Fitting a nanobody to a HicB family antitoxin

A protein surface that mixes charged, polar and greasy side chains asks several things of a binder at once. Hydrophobic groups need covering, polar groups that lose their water need new partners, and the shapes must fit. That was the problem at this largely helical site on a type II toxin-antitoxin system HicB family antitoxin from Betaproteobacteria.

The target sequence was: MVTFMAFVRRQADGSCTVEFPDLPGCVAVAAHPEHAGALAGDELARYLAALTQFGEPIPKPSSNAQLAHDPRRGNAELVAFGIDPRLLGLAHALTYHTL

The starting nanobody (VHH) was: QVKLQESGGGLVQPGGSLRLSCASSVPISSLDFMGWYRQAPGKQRELVAGIMYNGRTYYADSVKGRFTISRDDAKNTVFLQMNSLTTEDTAVYYCNALQLLGGDRYDYWGQGTQVTVSS

The predicted pose of the binder on its target:
């Protein structure tokens, strides 16, 4: 199981956004908050699978402690999302970004 | 089952341009990733450029600034515009697509199109 933290924000209109700070452009928008988890999980899986096709290293996930003080967080809730490594192919878990 | 067909390869002089096309048998909006790989004689296949379902693009360092990947959903086609070609770009170019269905990963490949850069 590979786990990424996400910033979850609720909007006044009842919608919910989920943004993954370690994965630029990996964003899900749910019209209703009860769908946010599934939509974000799907977005995460698609993003990471596509990234492994390009051969770029999967970024090392930031810890909760690192993100708690990230200026991008604002009032967002931190939520953990896991992904099955099998969706990333057999070599994906060994290709963390090293810088 | 997704079928991919490449076209647009050929012989070109150094500094020239080519545009590769990859037609898909299904709507490309249903595919999670499409990309171009290349393989030169005696070398391993390498990813050249990719485009994700959300429009984000990726390029190998050796082609950045010279190659542009794009998609046309109405034509079910992905394109690779290759400019400022050098002999190092000579290879067979393969179209690839990735599809996630029901928790399973499927990869599809075209048969390839030859690009030859020669003076």

Every structure and every change in binding described here came from computation, not measurement. Residues are numbered sequentially along each chain rather than by an antibody scheme, and CDR1 to CDR3 are the nanobody's variable loops. Each round made replacements in the running best, initially the starting nanobody, and was judged against it.

Round 1 made Y59F + G103F, in CDR2 and CDR3. The starting nanobody could not be placed reliably on the target, so Tyr59 and Gly103 had no known partners. The pair was predicted to be harmful. The placement stayed uncertain, and neither replacement could be singled out.

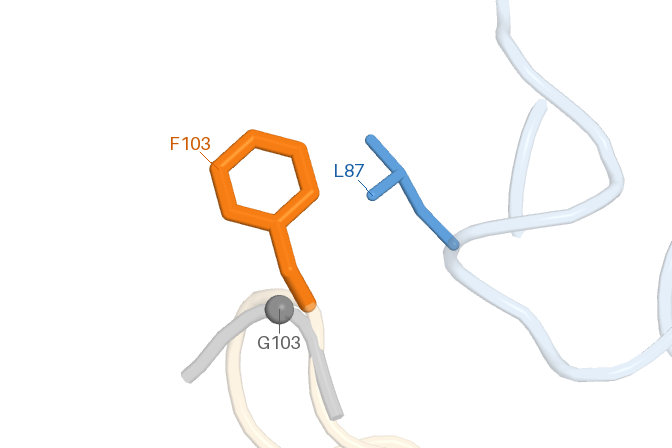
G103F beside target Leu87, with the old residue in gray, the new one in orange and the target in blue. In every panel, a dashed line is a polar contact in that particular model; the text follows the consensus of the predictions, so the two can differ.

Round 2 tried R105Q in CDR3, where the contacts of Arg105 were likewise unknown. The prediction was that it was harmful. Glutamine kept polarity and gave up the charge, but without a trustworthy complex the cause remained open.

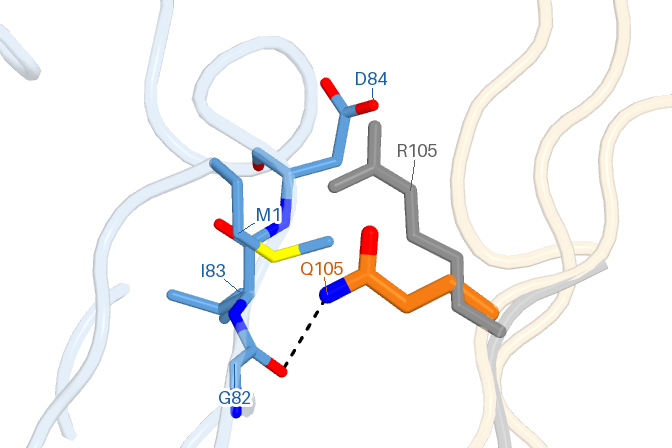
R105Q, with the old binder laid onto the new pose, near target Met1, Gly82, Ile83 and Asp84.

Round 3 took the same unplaced arginine and made R105M. This too was computed to be harmful, and no dependable arrangement emerged. Neither a neutral polar side chain nor a flexible hydrophobic one had stood in for arginine.

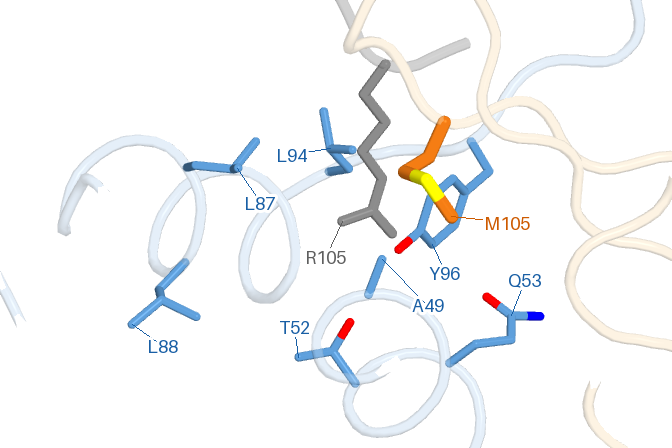
R105M with target residues including Ala49, Thr52, Gln53, Leu87 and Leu88.

Round 4 made L98Y at CDR3 Leu98, which had no assignable contacts yet. The larger, aromatic residue was predicted to be harmful. The structure was again too doubtful to say why.

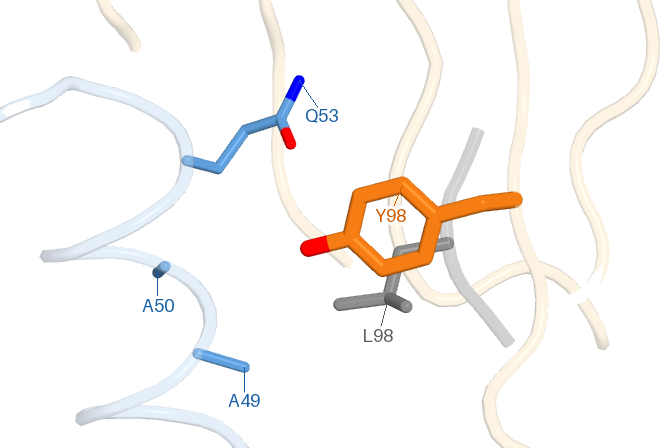
L98Y with target Ala49, Ala50 and Gln53.

Round 5 tested M52L at CDR2 Met52, whose partners were also undefined. Exchanging its flexible chain for a branched one was harmful in the model. The binding geometry remained unresolved, and the starting nanobody was still the running best.

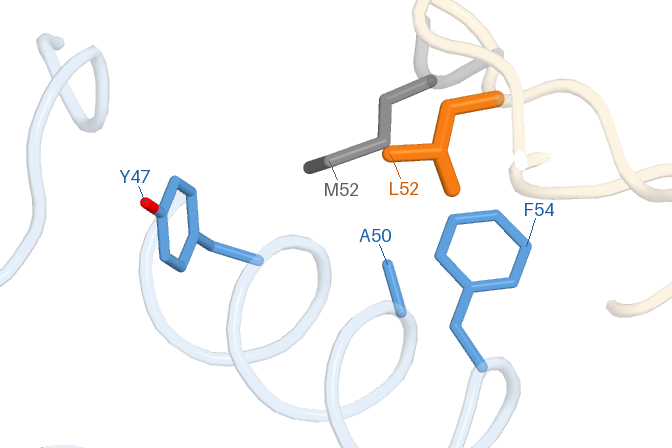
M52L with target Tyr47, Ala50 and Phe54.

Round 6 made Y58K at CDR2 Tyr58, another residue without known contacts. It was predicted to be very helpful, and the nanobody now had a credible position on the target. Lys58 formed a salt bridge with target Glu56, hydrogen bonded to the backbone of target Phe54 and lay against both. Lysine probably suited this spot because its hydrocarbon stem can rest on a ring while its charged tip reaches an acid. Y58K was carried forward.

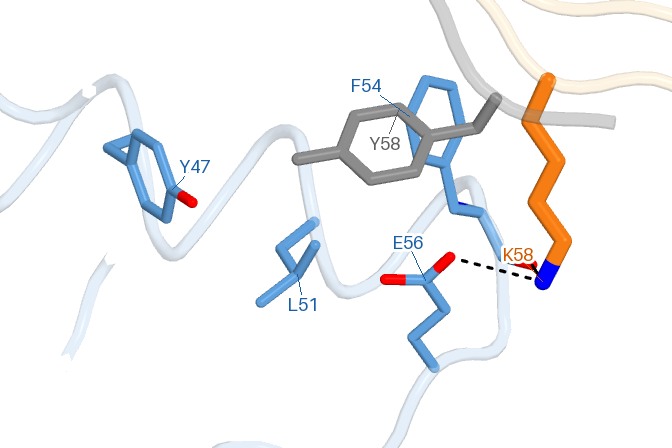
Y58K with target Tyr47, Leu51, Phe54 and Glu56.

Round 7 introduced L98W where Leu98 rested against target Ala49 and Gln53. The model judged it harmful. Trp98 kept both contacts and added a hydrogen bond to Gln53, while the bond from binder Tyr37 shifted from that residue's backbone to its side chain. However, binder Phe33 lost target Ala50, and binder Met52 lost target Tyr47. A large ring may have crowded its neighbors, which would also fit the tyrosine result.

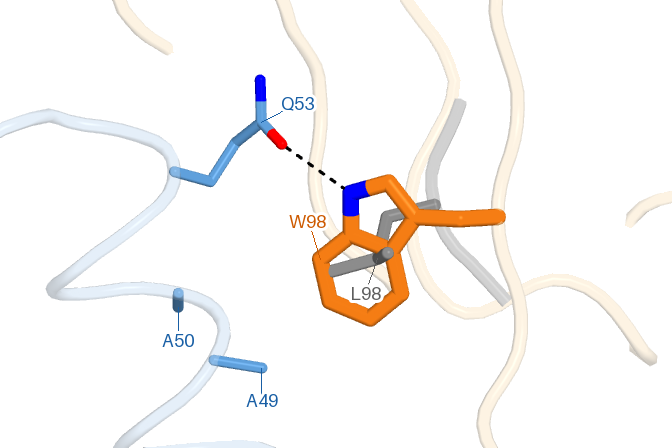
L98W with target Ala49, Ala50 and Gln53.

Round 8 combined R56G + D104L. In CDR2, Arg56 hydrogen bonded to target Tyr47, leaned on target Phe54 and formed a salt bridge with target Glu56. In CDR3, Asp104 only grazed target Leu87. The combination was predicted to be very harmful. Gly56 hardly reached Phe54, Leu104 stayed peripheral, and binder Phe33 lost target Ala50. Losing the arginine's bonds was a plausible cause, though the replacements were not separated.

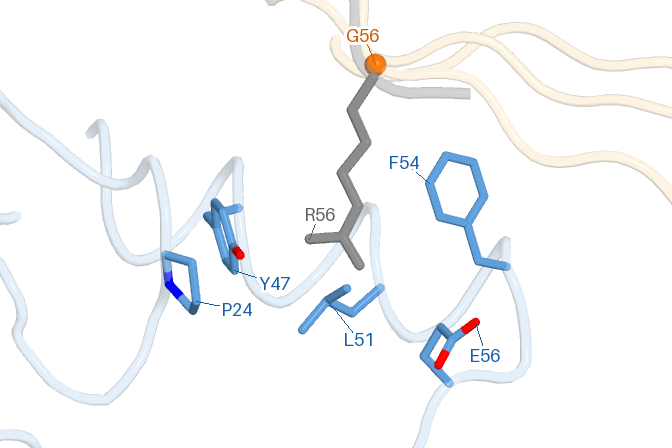
R56G with target Pro24, Tyr47, Leu51, Phe54 and Glu56.

Round 9 made R56L alone, replacing the same link to target Tyr47, Phe54 and Glu56. Its predicted effect was harmful. Leu56 merely brushed Phe54, suggesting that a shorter hydrophobic side chain could not make up for arginine's reach and polar bonds.

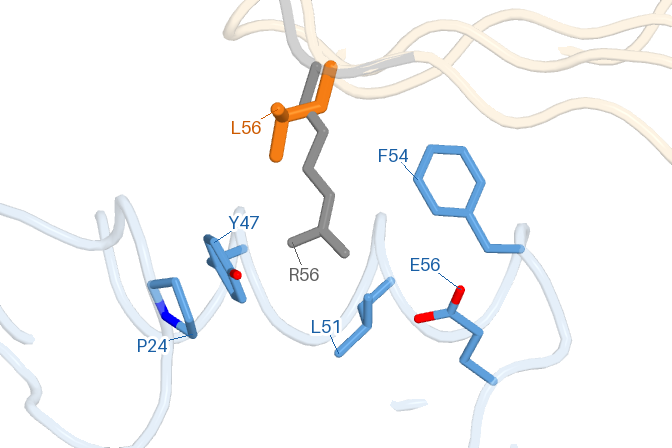
R56L with target Pro24, Tyr47, Leu51, Phe54 and Glu56.

Round 10 tried R56Y + R105I. Arg56 held the contacts just described, while Arg105 hydrogen bonded to target Thr52, Gln53 and the backbone of Leu87. Together the replacements were computed to be very harmful, and the complex could no longer be modelled with confidence. Removing polar anchors from two loops at once was the likely reason.

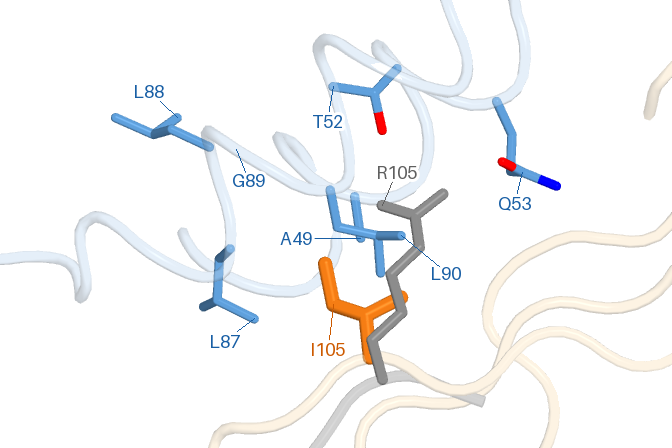
R105I with target residues including Thr52, Gln53, Leu87 and Leu88.

Round 11 made N54W in CDR2, where Asn54 lightly touched target Gly25 and Tyr47. Tryptophan was predicted to be very harmful, leaving no reliable placement. The slight contacts of asparagine did not explain so large an effect, though there may have been no room for a bulky ring.

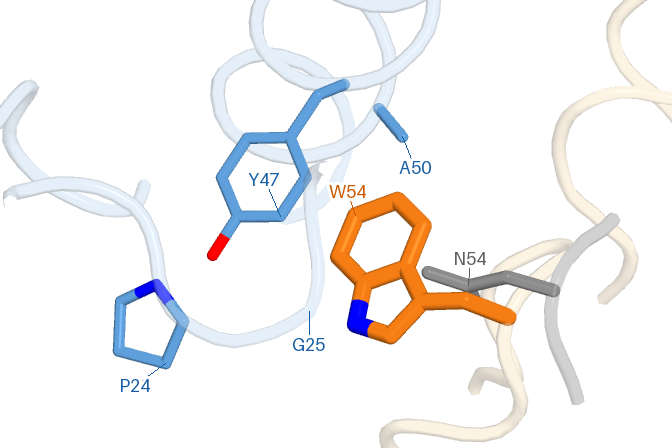
N54W with target Pro24, Gly25, Tyr47 and Ala50.

Round 12 tested I51W at CDR2 Ile51, which scarcely met target Phe54. This was predicted to be harmless, changing little either way, and it was not kept. Trp51 remained just as marginal, perhaps explaining the tolerance. Elsewhere, binder Arg105 gained contact with target Gly89, while binder Phe33 lost target Ala50 and binder Asp107 lost its hydrogen bond to target Gln53.

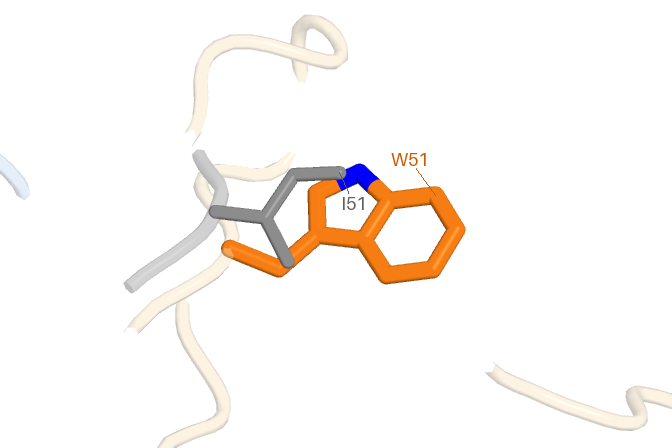
I51W, with no target residue close enough to be drawn.

Round 13 made L100F in CDR3, where Leu100 sat against target Ala45 and Ala49. The calculation found it very harmful, and the nanobody's position became uncertain. Alanines one helical turn apart offer a shallow surface, which apparently accepted leucine more readily than a broad, rigid ring.

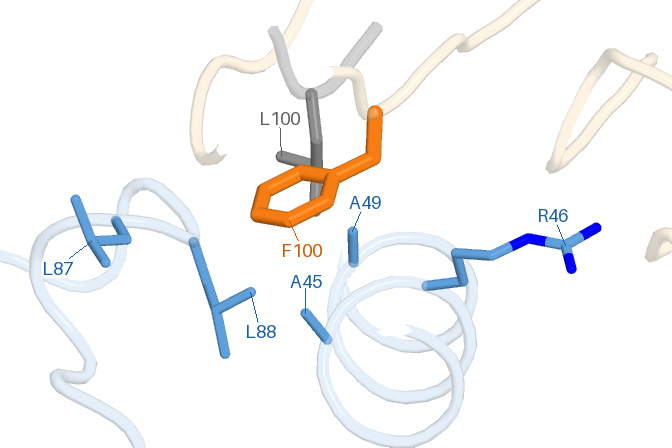
L100F with target Ala45, Arg46, Ala49, Leu87 and Leu88.

Round 14 tried D104Q at the aspartate that skimmed target Leu87. It was predicted to be helpful and joined the running best. Gln104 touched Leu87 just as faintly, and binder Asp107 lost its hydrogen bond to target Gln53, so the contacts did not account for the gain. Removing a negative charge at the rim was one possible explanation.

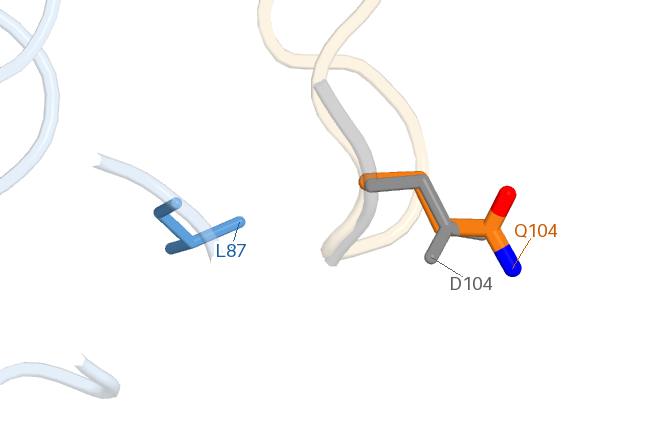
D104Q with target Leu87.

Round 15 paired G103D + R105I. Gly103 was barely in reach of target Leu87. Arg105 hydrogen bonded to target Thr52, Gln53 and the Leu87 backbone, and lay along Leu87 and Leu88. The pair came out as very harmful in the prediction. Asp103 stayed marginal, and Ile105 met target Leu87 and Ala91 without hydrogen bonds. Binder Asp32 gained contact with target Arg46, but binder Phe33 and Leu100 lost target Ala50 and Ala49, respectively. A need for arginine's long, hydrogen-bonding side chain would fit every variant at 105, although Asp103 may have contributed.

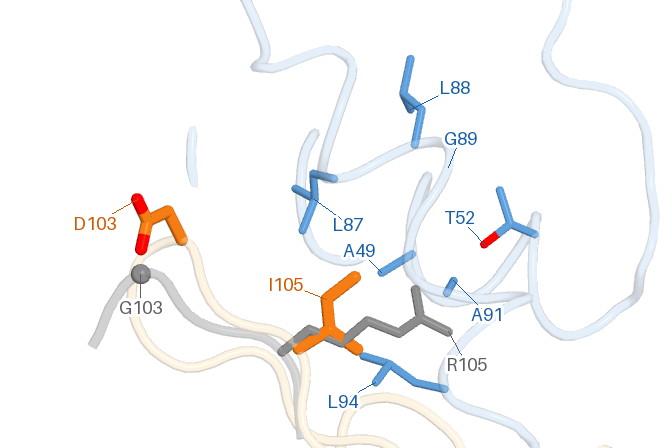
G103D + R105I with target residues including Ala49, Thr52, Leu87, Leu88 and Ala91.

Round 16 made Y53M in CDR2. Tyr53 hydrogen bonded to target Glu43 and nestled against Glu43, Arg46 and Tyr47. Methionine was predicted to be very harmful. It found no stable contact, binder Arg56 lost its packing on target Phe54 and its salt bridge, and binder Lys58 lost its backbone hydrogen bond. The tyrosine's ring and hydroxyl seemed to steady much of the loop.

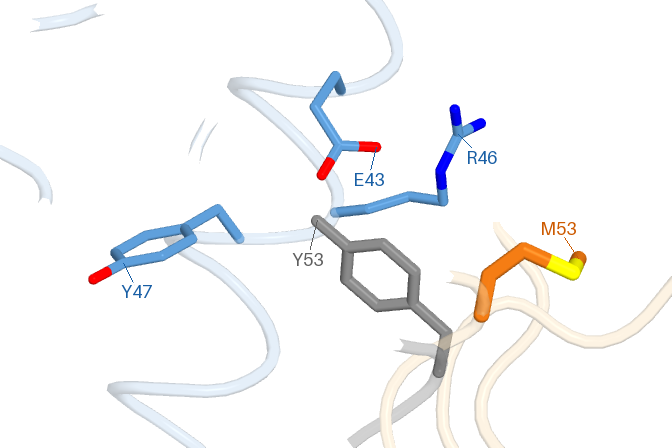
Y53M with target Glu43, Arg46 and Tyr47.

Round 17 tested R56K, with Arg56 still engaging target Tyr47, Phe54 and Glu56. The replacement was harmful by prediction. Lys56 lay against Phe54 but made neither the hydrogen bond nor the salt bridge. Positive charge alone appeared insufficient, probably because arginine's longer, forked end reaches partners that lysine cannot.

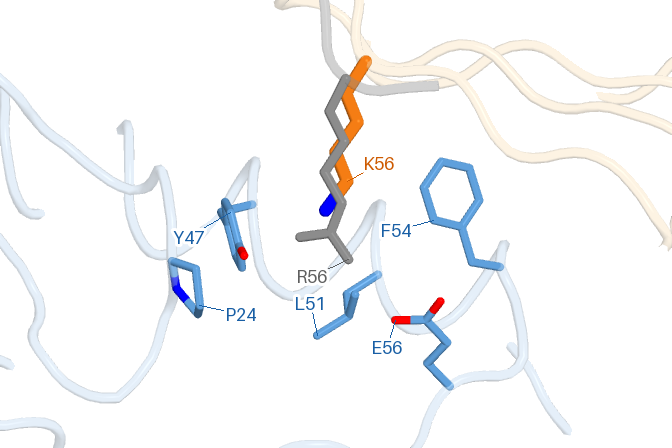
R56K with target Pro24, Tyr47, Leu51, Phe54 and Glu56.

Round 18 combined F33A + N96F. In CDR1, Phe33 contacted target Ala50, Gln53 and Phe54, and in CDR3, Asn96 hydrogen bonded to Gln53. The pair was predicted to be helpful and was carried forward. Ala33 still met Ala50 and Phe54, while Phe96 rested on Gln53. Binder Asp32 and Leu100 gained contact with target Arg46, and binder Tyr37 gained a hydrogen bond to Gln53. In exchange, binder Arg56 and Leu98 lost their packing on Phe54 and Gln53, respectively, and Lys58 lost its backbone bond. Shifting bulk between loops may have seated the helix better, but neither replacement could be credited alone.

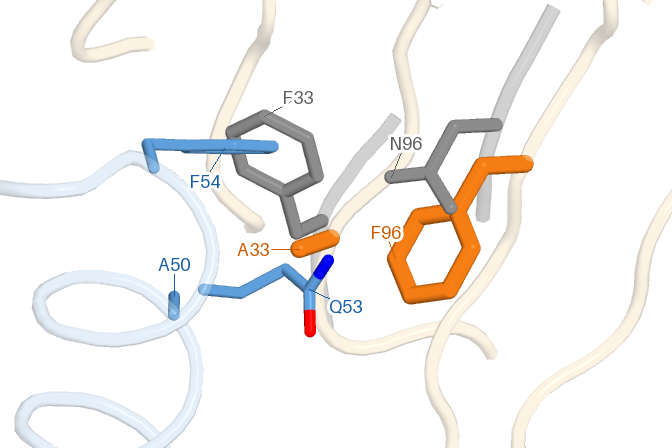
F33A + N96F with target Ala50, Gln53 and Phe54.

Round 19 made Y53M + R56V. Tyr53 still held target Glu43, Arg46 and Tyr47, and Arg56 retained only its hydrogen bond to Tyr47. The model rated the pair very harmful. Neither new residue kept a lasting contact with the target, in line with the earlier losses at both positions.

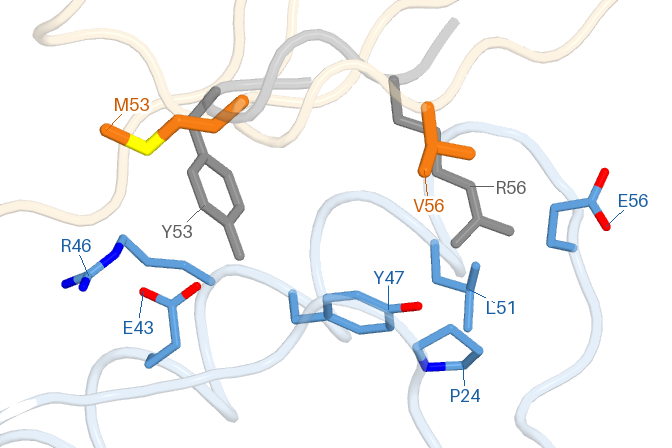
Y53M + R56V with target Pro24, Glu43, Arg46, Tyr47, Leu51 and Glu56.

The best design overall came from round 18 and carried F33A + Y58K + N96F + D104Q. It was predicted to be far better than the start, with a confidently modelled interface.

Its sequence was: QVKLQESGGGLVQPGGSLRLSCASSVPISSLDAMGWYRQAPGKQRELVAGIMYNGRTKYADSVKGRFTISRDDAKNTVFLQMNSLTTEDTAVYYCFALQLLGGQRYDYWGQGTQVTVSS

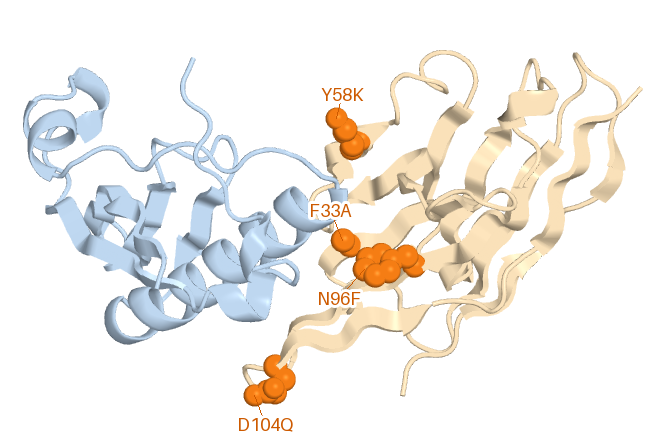
The whole final complex, with the target in pale blue, the binder in pale orange and side chains that differ from the start as orange spheres.

The predictions favored a binder that followed the target helix from Glu43 to Phe54, with hydrophobic contact along it and polar anchors around it. CDR2 carried much of this interface. The preferred binder residues there were tyrosine at 53 for target Glu43, Arg46 and Tyr47, arginine at 56 for target Tyr47, and lysine at 58 for target Phe54 and Glu56. Flexible binder Met52 covered target Tyr47, Ala50 and Phe54.

In CDR3, the predictions favored leucines at 98 and 100 over the patch formed by target Ala45 and Ala49, and arginine at 105 to link target Gln53 with the backbone of Leu87 and Leu88. They preferred glutamine to aspartate at binder position 104, and a small residue at 33 together with an aromatic one at 96. Binder Asp32 formed a salt bridge with target Arg46, and framework Tyr37 and Leu47 met target Gln53 and Phe54, respectively, though these binder positions were never varied. The changes to avoid, by these predictions, were aromatic rings at binder positions 54, 98 and 100, and giving up the hydrogen bonds of Tyr53, Arg56 or Arg105 for hydrophobic side chains.